# Nanobody variants against short-chain-enoyl-CoA hydratase

The target is short-chain-enoyl-CoA hydratase: MEYNNLIVEKNEGICVIKINRPKSLNALNEEVLCELEWIFDDIKNDSSVKVVILTGEGKAFVAGADIVLMSKMTAGEGATFSAHGNRVFRKIELLNKPVIAAINGFAFGGGCELSMACDLRIASTKAKFGQPEVGLGIIPGHGGTQRLPRIIGVTKAKELIYTGDIIGAEEALSLGLLNKVVEPENLMDEAKTLASRIIKNSMIAVAYGKEVINRGMQVDMDTALSMESNFCGMCFSTKDQKEGMFAFVEKRKAHFIGE

The starting nanobody, numbered sequentially along its chain: EVQLVESGGGLVQPGGSLRLSCAASGFTFNRPDAIGWVRRAPGKGEELVARIILWVGDTSYADSVKGRFTISADISKNTAYLQMNSLRVEDTAVYYCAKGDYQYSDDVGDFDYWGQGTLVTVSS

The two are predicted to dock like this:
Amino acid sequence: MEYNNLIVEKNEGICVIKINRPKSLNALNEEVLCELEWIFDDIKNDSSVKVVILTGEGKAFVAGADIVLMSKMTAGEGATFSAHGNRVFRKIELLNKPVIAAINGFAFGGGCELSMACDLRIASTKAKFGQPEVGLGIIPGHGGTQRLPRIIGVTKAKELIYTGDIIGAEEALSLGLLNKVVEPENLMDEAKTLASRIIKNSMIAVAYGKEVINRGMQVDMDTALSMESNFCGMCFSTKDQKEGMFAFVEKRKAHFIGE
Amino acid sequence: EVQLVESGGGLVQPGGSLRLSCAASGFTFNRPDAIGWVRRAPGKGEELVARIILWVGDTSYADSVKGRFTISADISKNTAYLQMNSLRVEDTAVYYCAKGDYQYSDDVGDFDYWGQGTLVTVSS
């Protein structure tokens, strides 16, 4: 598949997706959202891909949704655009494979929101984050009102959303938005190293873990623990569970196949 | 109603310095704004020499001026500046202040609002 706005590279179980609209600081438009939808559908069905790394070309990860586009929208069009982005970002969040955001620079508005739809976030020291939508007369429309408070707590999330303030990578790390901050030249190597550490494990068990964590946080504790027990039980029917436990008992290295 | 007014141009000797100012009138500079300085030399096209994204302070410069020119802004005074040091004869041009948005600010065509320009002449 040829993409107009994405560079996609698959190698050794890792799919790197690079958003490539650097002249607009990788601003999201309908075409980018469609292409993200397509690549994540492709990845879902591609057994050669175990972990996804999402990053941006140039100075930005993603510097928001395209303001020129939005400035011309009616209320109905705005709601439709928001709903489309929410469906795409939810697709990323619900993918049965881990997604690492490698945040190379500006992650504003929709860019901050896209990063939060990913499972893990590693950032360059050059990265900046913010939800500045109120300065344009709108709200975060691609999940920021929901994901940001769940990740960094309600009080700080409200401050950032109400003020539109921009924070740096170290503050984002201290708030729990990021797993790690690295120098720009090390960003992709650190993301690939993290991906490789995940790939060494049973990818079907990782997939179940992702689903149980994500779904469990949306229900009461008793329902969540019942779901966890059922997914844990399903692990016992996999080849990976047999390999993992037999390798341990036999004092040898496990060789997982994701089944 | 919306105006960008440049000042500070003039005649200067090679190696000299000038500071251009750009005052916004009829609107205020906002955090999503990008401000650029574009020059048009005799017989040449337009060149974006410097630009600043106001809310993060990110700056970009043309290779021809890198290290010699510095763009800045004071949002409270609704004014942007271009400090030009180590001026050369080839810097002779009309300098325009321009405003666009932060997402589209890398090319001359990205800017929506333009001033009238101020002439800078570098000669002995």

All structures here are computed, and every effect on binding is a prediction drawn from them, not a measurement.

## Step 1: Asp106Lys

Asp106Lys leaves predicted affinity essentially unchanged. The aspartate, in the binder's CDR3 loop, only grazes the target's Pro22 and Lys23. Lysine adds a hydrogen bond to the backbone of Pro22, while elsewhere the backbone of binder Thr59 loses its hydrogen bond to target Lys59. Since even a charge reversal makes so little difference, this side chain is probably peripheral. The starting design remains the parent.

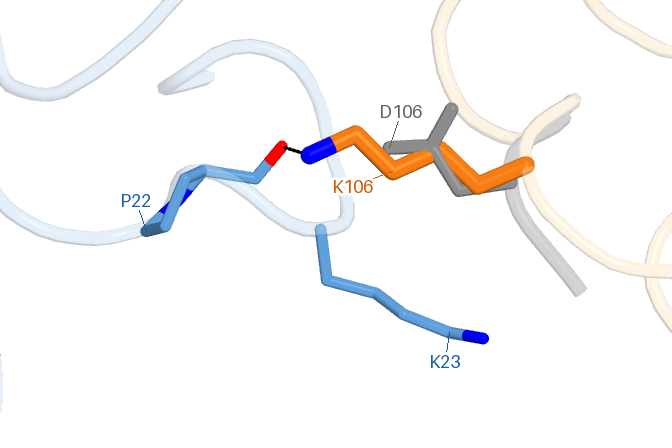
Asp106Lys, with the old side chain in gray, the new one in orange, and target residues Pro22 and Lys23 in blue. In every panel, a dashed line is a polar contact in that particular model; the text goes by what most predictions agree on, which may be fewer bonds.

## Step 2: Tyr104Ala

With Tyr104Ala, the nanobody is predicted to bind worse. This CDR3 tyrosine hydrogen-bonds to the target's Arg21 and Asp66 and rests against Ser24, Asp66 and Val68. Alanine's methyl group can replace neither the ring nor the hydroxyl, which is the likely cause, although the variant cannot be placed reliably enough to show its contacts. The tyrosine stays.

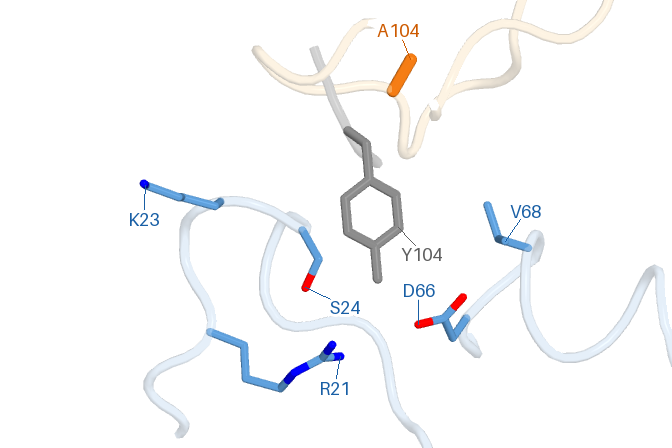
Tyr104Ala beside target residues Arg21, Lys23, Ser24, Asp66 and Val68.

## Step 3: Ile53Pro

Predicted affinity falls sharply with Ile53Pro. The isoleucine, in CDR2, makes only glancing contact with the target's Leu25 and Phe106, and the variant has no dependable bound model, so the contacts do not explain a loss this large. Proline restricts the backbone and removes its amide hydrogen, and it may distort a loop that presents other residues to the target. The change is dropped.

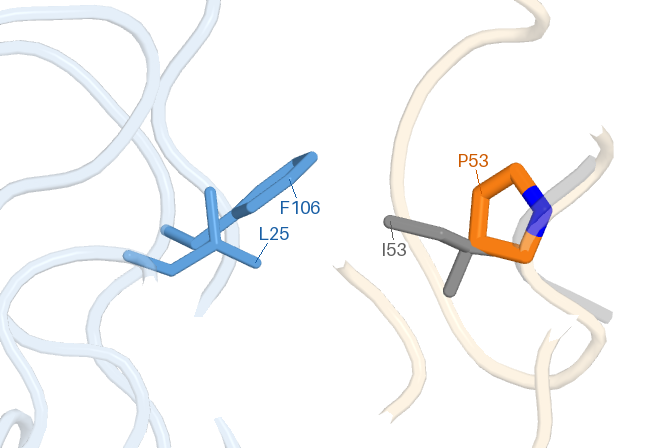
Ile53Pro laid onto the parent's pose, with target residues Leu25 and Phe106.

## Step 4: Tyr104Leu

Tyr104Leu lowers predicted affinity. As with alanine, the position of the variant on the target is uncertain. Leucine offers hydrophobic bulk, but it is not flat and cannot make tyrosine's hydrogen bonds to the target's Arg21 and Asp66. Taken together, the two replacements suggest that this partly charged surface favors a ring with a polar tip, so the parent keeps Tyr104.

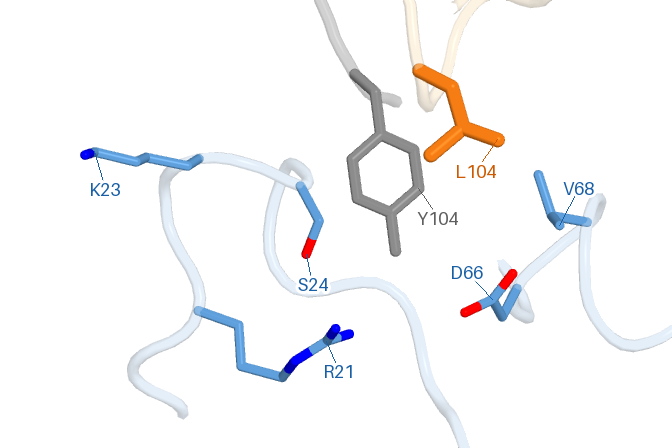
Tyr104Leu among the target's Arg21, Lys23, Ser24, Asp66 and Val68.

## Step 5: Tyr102Pro

The Tyr102Pro variant is predicted to bind far worse. In the parent, this CDR3 tyrosine lies against target Ile67 and hydrogen-bonds to the backbone of target Ala63. No convincing complex emerges with proline. It removes the aromatic side chain and constrains the loop at once, and either effect could account for the loss. Tyr102 is retained.

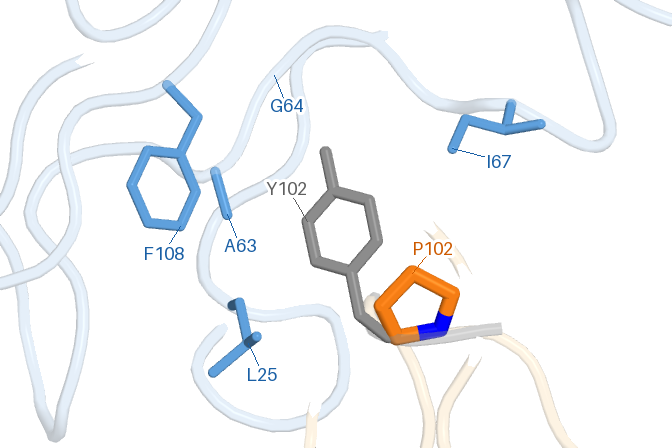
Tyr102Pro with target residues Leu25, Ala63, Gly64, Ile67 and Phe108.

## Step 6: Pro32Phe

Predicted affinity rises with Pro32Phe. The proline, in CDR1, just brushes target Leu136, whereas phenylalanine lies across the target's Pro132, Gly135 and Leu136. That patch is nonpolar, and a glycine, having no side chain, can let a ring approach closely. The gain plausibly comes from burying surface that proline is too short to cover. This variant becomes the parent.

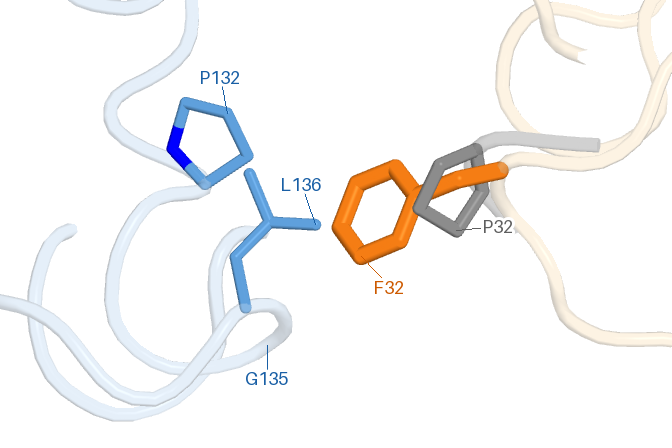
Pro32Phe next to the target's Pro132, Gly135 and Leu136.

## Step 7: Trp55Ile

Trp55Ile increases predicted affinity. The CDR2 tryptophan contacts the target's Phe108, Pro132 and Ile166 and hydrogen-bonds to the backbone of Gly164. Isoleucine keeps only the packing against Pro132 and Ile166, but other binder residues take over what it gives up. Binder Tyr102 now reaches target Phe108, and binder Arg31 moves its hydrogen bond from the backbone of target Thr163 to that of Gly164.

The smaller side chain may let its neighbors settle better, enough to outweigh a lost contact between binder Tyr104 and target Val68. Ile55 is carried forward.

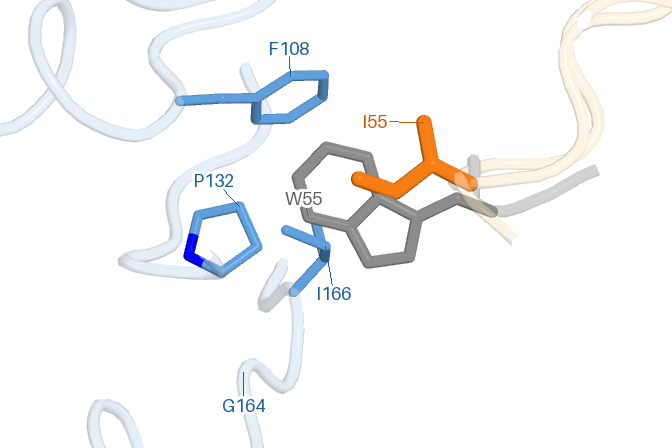
Trp55Ile with target residues Phe108, Pro132, Gly164 and Ile166.

## Step 8: Gln103Tyr

Gln103Tyr brings a large decrease in predicted affinity. This CDR3 glutamine hydrogen-bonds to the target backbone at Ala63, Ala65 and Ile67, and also leans on Ile67. Its slim amide can both donate and accept hydrogen bonds, a good match for exposed main chain. Tyrosine is probably too bulky and rigid to reproduce that arrangement, though its own contacts are too uncertain to read. The parent is unchanged.

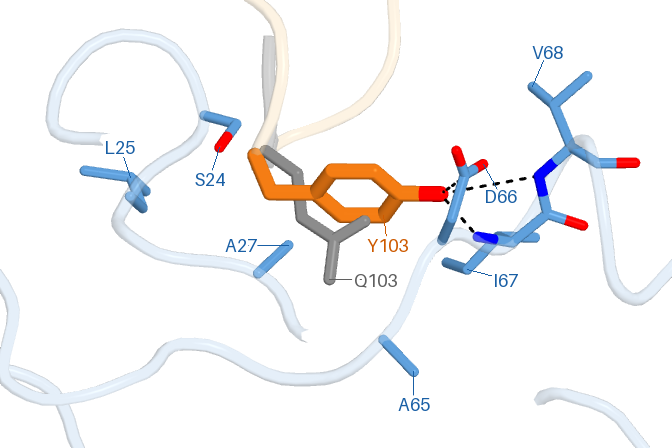
Gln103Tyr amid target residues including Ala27, Ala65, Asp66 and Ile67.

## Step 9: Asp101Pro

With Asp101Pro, the design is predicted to bind better. The CDR3 aspartate scarcely meets target Val68. Proline sits against that valine, and binder Tyr104 regains its own contact with it. Exchanging a carboxylate for a nonpolar ring should suit a hydrophobic neighbor. Proline might also steady the loop, but the contacts cannot establish that. The change joins Phe32 and Ile55 in the parent.

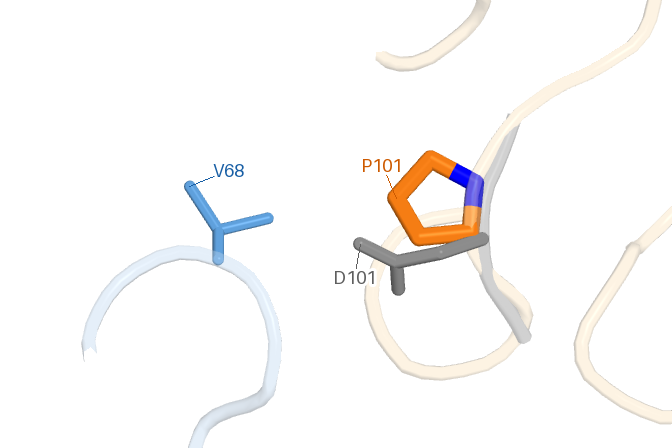
Asp101Pro beside target Val68.

## Step 10: Gln103Ser

Predicted affinity falls steeply with Gln103Ser. The glutamine's hydrogen bonds to the backbone of target Ala63, Ala65 and Ile67 disappear, as does its packing against Ala27 and Ile67, and serine merely skims the target's Lys23 and Leu25. Binder Asp107 also loses its salt bridge to target Lys23, and binder Val56 comes away from target Ile166. Serine is polar but apparently too short. With tyrosine failing too, the site seems to need glutamine's reach and shape, and Gln103 stays.

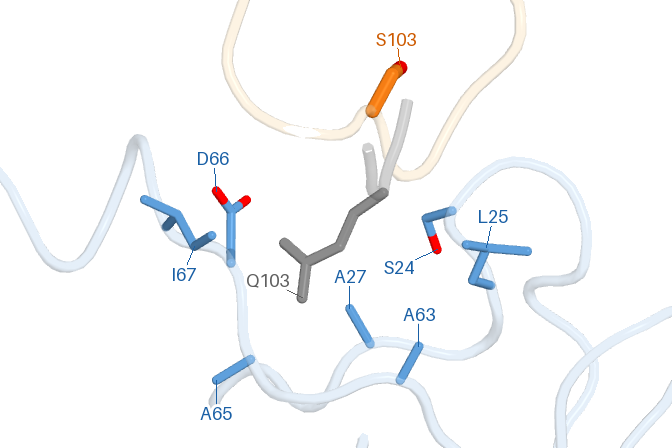
Gln103Ser with target residues including Leu25, Ala27, Ala63, Ala65 and Ile67.

## Step 11: Tyr102Asn

The Tyr102Asn variant is predicted to bind worse. In this parent the tyrosine nestles among the target's Leu25, Ile67 and Phe108 while hydrogen-bonding to the Ala63 backbone. Asparagine hardly reaches those side chains and loses the bond. Binder Phe32 picks up target Ile67 and binder Ile55 picks up target Phe108, but binder Val56 loses target Ile166. These adjustments do not appear to make up for a large ring in a hydrophobic niche, and the tyrosine is kept.

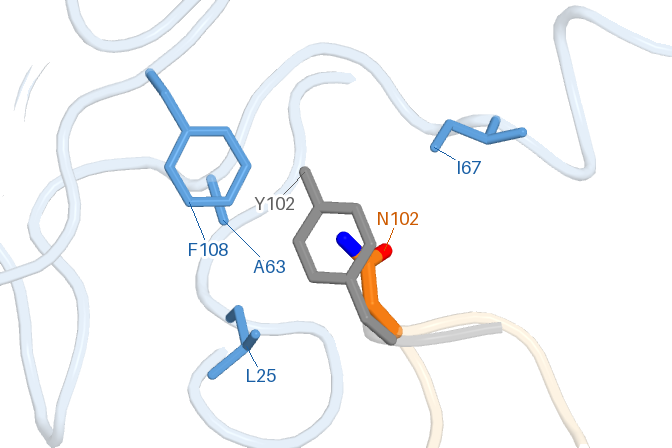
Tyr102Asn among the target's Leu25, Ala63, Ile67 and Phe108.

## Step 12: Ile55Trp

Predicted affinity decreases with Ile55Trp. The restored tryptophan adds target Phe108 to isoleucine's contacts with Pro132 and Ile166. In exchange, binder Tyr102 loses Phe108, and binder Arg31 loses its hydrogen bond to the backbone of target Gly164. This mirrors step 7 and supports the idea that tryptophan competes with its neighbors for the same surface. The parent keeps isoleucine.

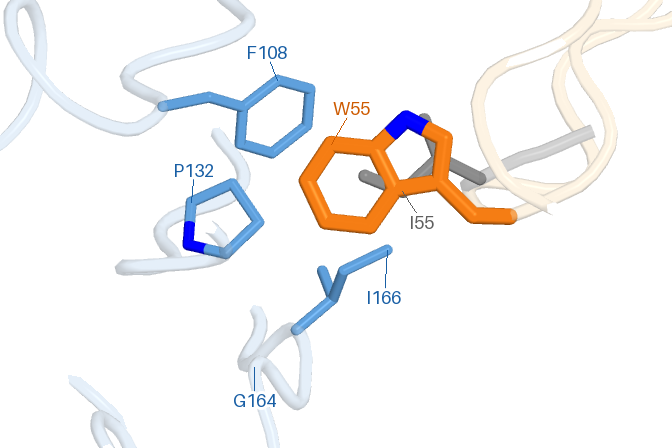
Ile55Trp alongside target residues Phe108, Pro132, Gly164 and Ile166.

## Step 13: Pro101Leu

Predicted affinity holds roughly steady with Pro101Leu. Leucine rests on target Ile67 where proline rests on Val68. In CDR2, binder Ile53, Ile55 and Asp58 gain packing against the target's Phe106, Phe108 and Lys59 respectively, while binder Val56 loses target Ile166. Because leucine does about as well, the benefit in step 9 more likely reflects replacing aspartate with something nonpolar than proline's rigidity. Pro101 remains in the parent.

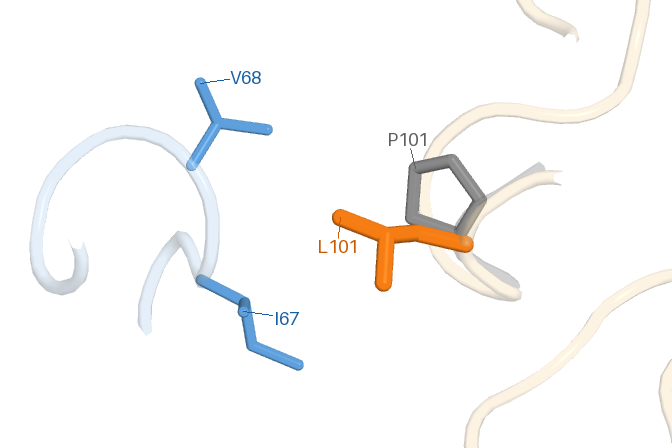
Pro101Leu next to the target's Ile67 and Val68.

## Step 14: Phe32Ile

Phe32Ile lowers predicted affinity. Isoleucine holds on to target Leu136 but no longer covers Pro132 or Gly135. Elsewhere, binder Tyr102 gains packing against target Ala63, and binder Pro101 parts from target Val68. Hydrophobicity alone seems insufficient here, since neither isoleucine nor proline spans the patch as the phenyl ring does. Phe32 stays.

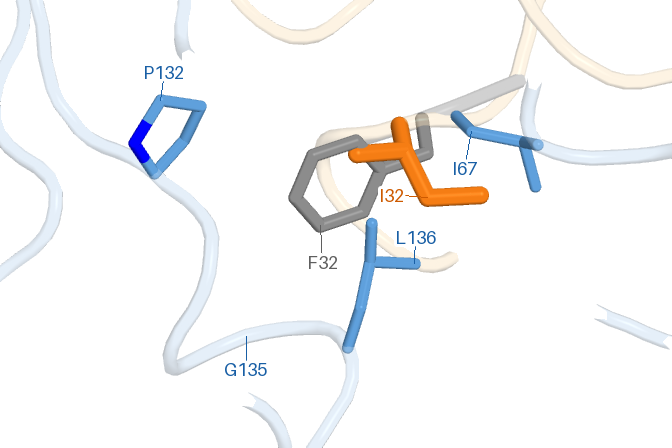
Phe32Ile with target residues Ile67, Pro132, Gly135 and Leu136.

## What the target favors

The best design carries Pro32Phe + Trp55Ile + Asp101Pro. It is predicted to bind far better than the start, and its interface is modelled with confidence.

Its sequence is: EVQLVESGGGLVQPGGSLRLSCAASGFTFNRFDAIGWVRRAPGKGEELVARIILIVGDTSYADSVKGRFTISADISKNTAYLQMNSLRVEDTAVYYCAKGPYQYSDDVGDFDYWGQGTLVTVSS

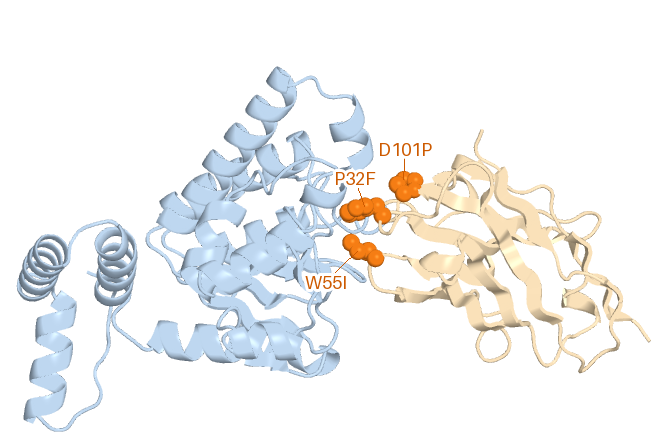
The whole final complex, with the target in pale blue, the binder in pale orange, and the side chains that differ from the start as orange spheres.

The predictions favor an interface centered on CDR3. Binder position 103 wants glutamine's long, slim amide to meet the target backbone at Ala63, Ala65 and Ile67. The tyrosines on either side combine packing with hydrogen bonding, Tyr102 among the target's Leu25, Ala63, Ile67 and Phe108, and Tyr104 around its Arg21, Asp66 and Val68.

Around that core, the models prefer nonpolar side chains of suitable size: a broad ring at binder position 32, isoleucine over tryptophan at 55, and proline or leucine over aspartate at 101. Binder Val56 adds hydrophobic packing, Arg31 and Thr59 add hydrogen bonds, and Asp58 and Asp107 form salt bridges with the target's Lys59 and Lys23 respectively, though none of these positions is tested directly.

The predictions argue against proline at binder positions 53 and 102, smaller residues in place of Phe32 or either tyrosine, serine or tyrosine at 103, and bulk at 55 that takes contacts from its neighbors.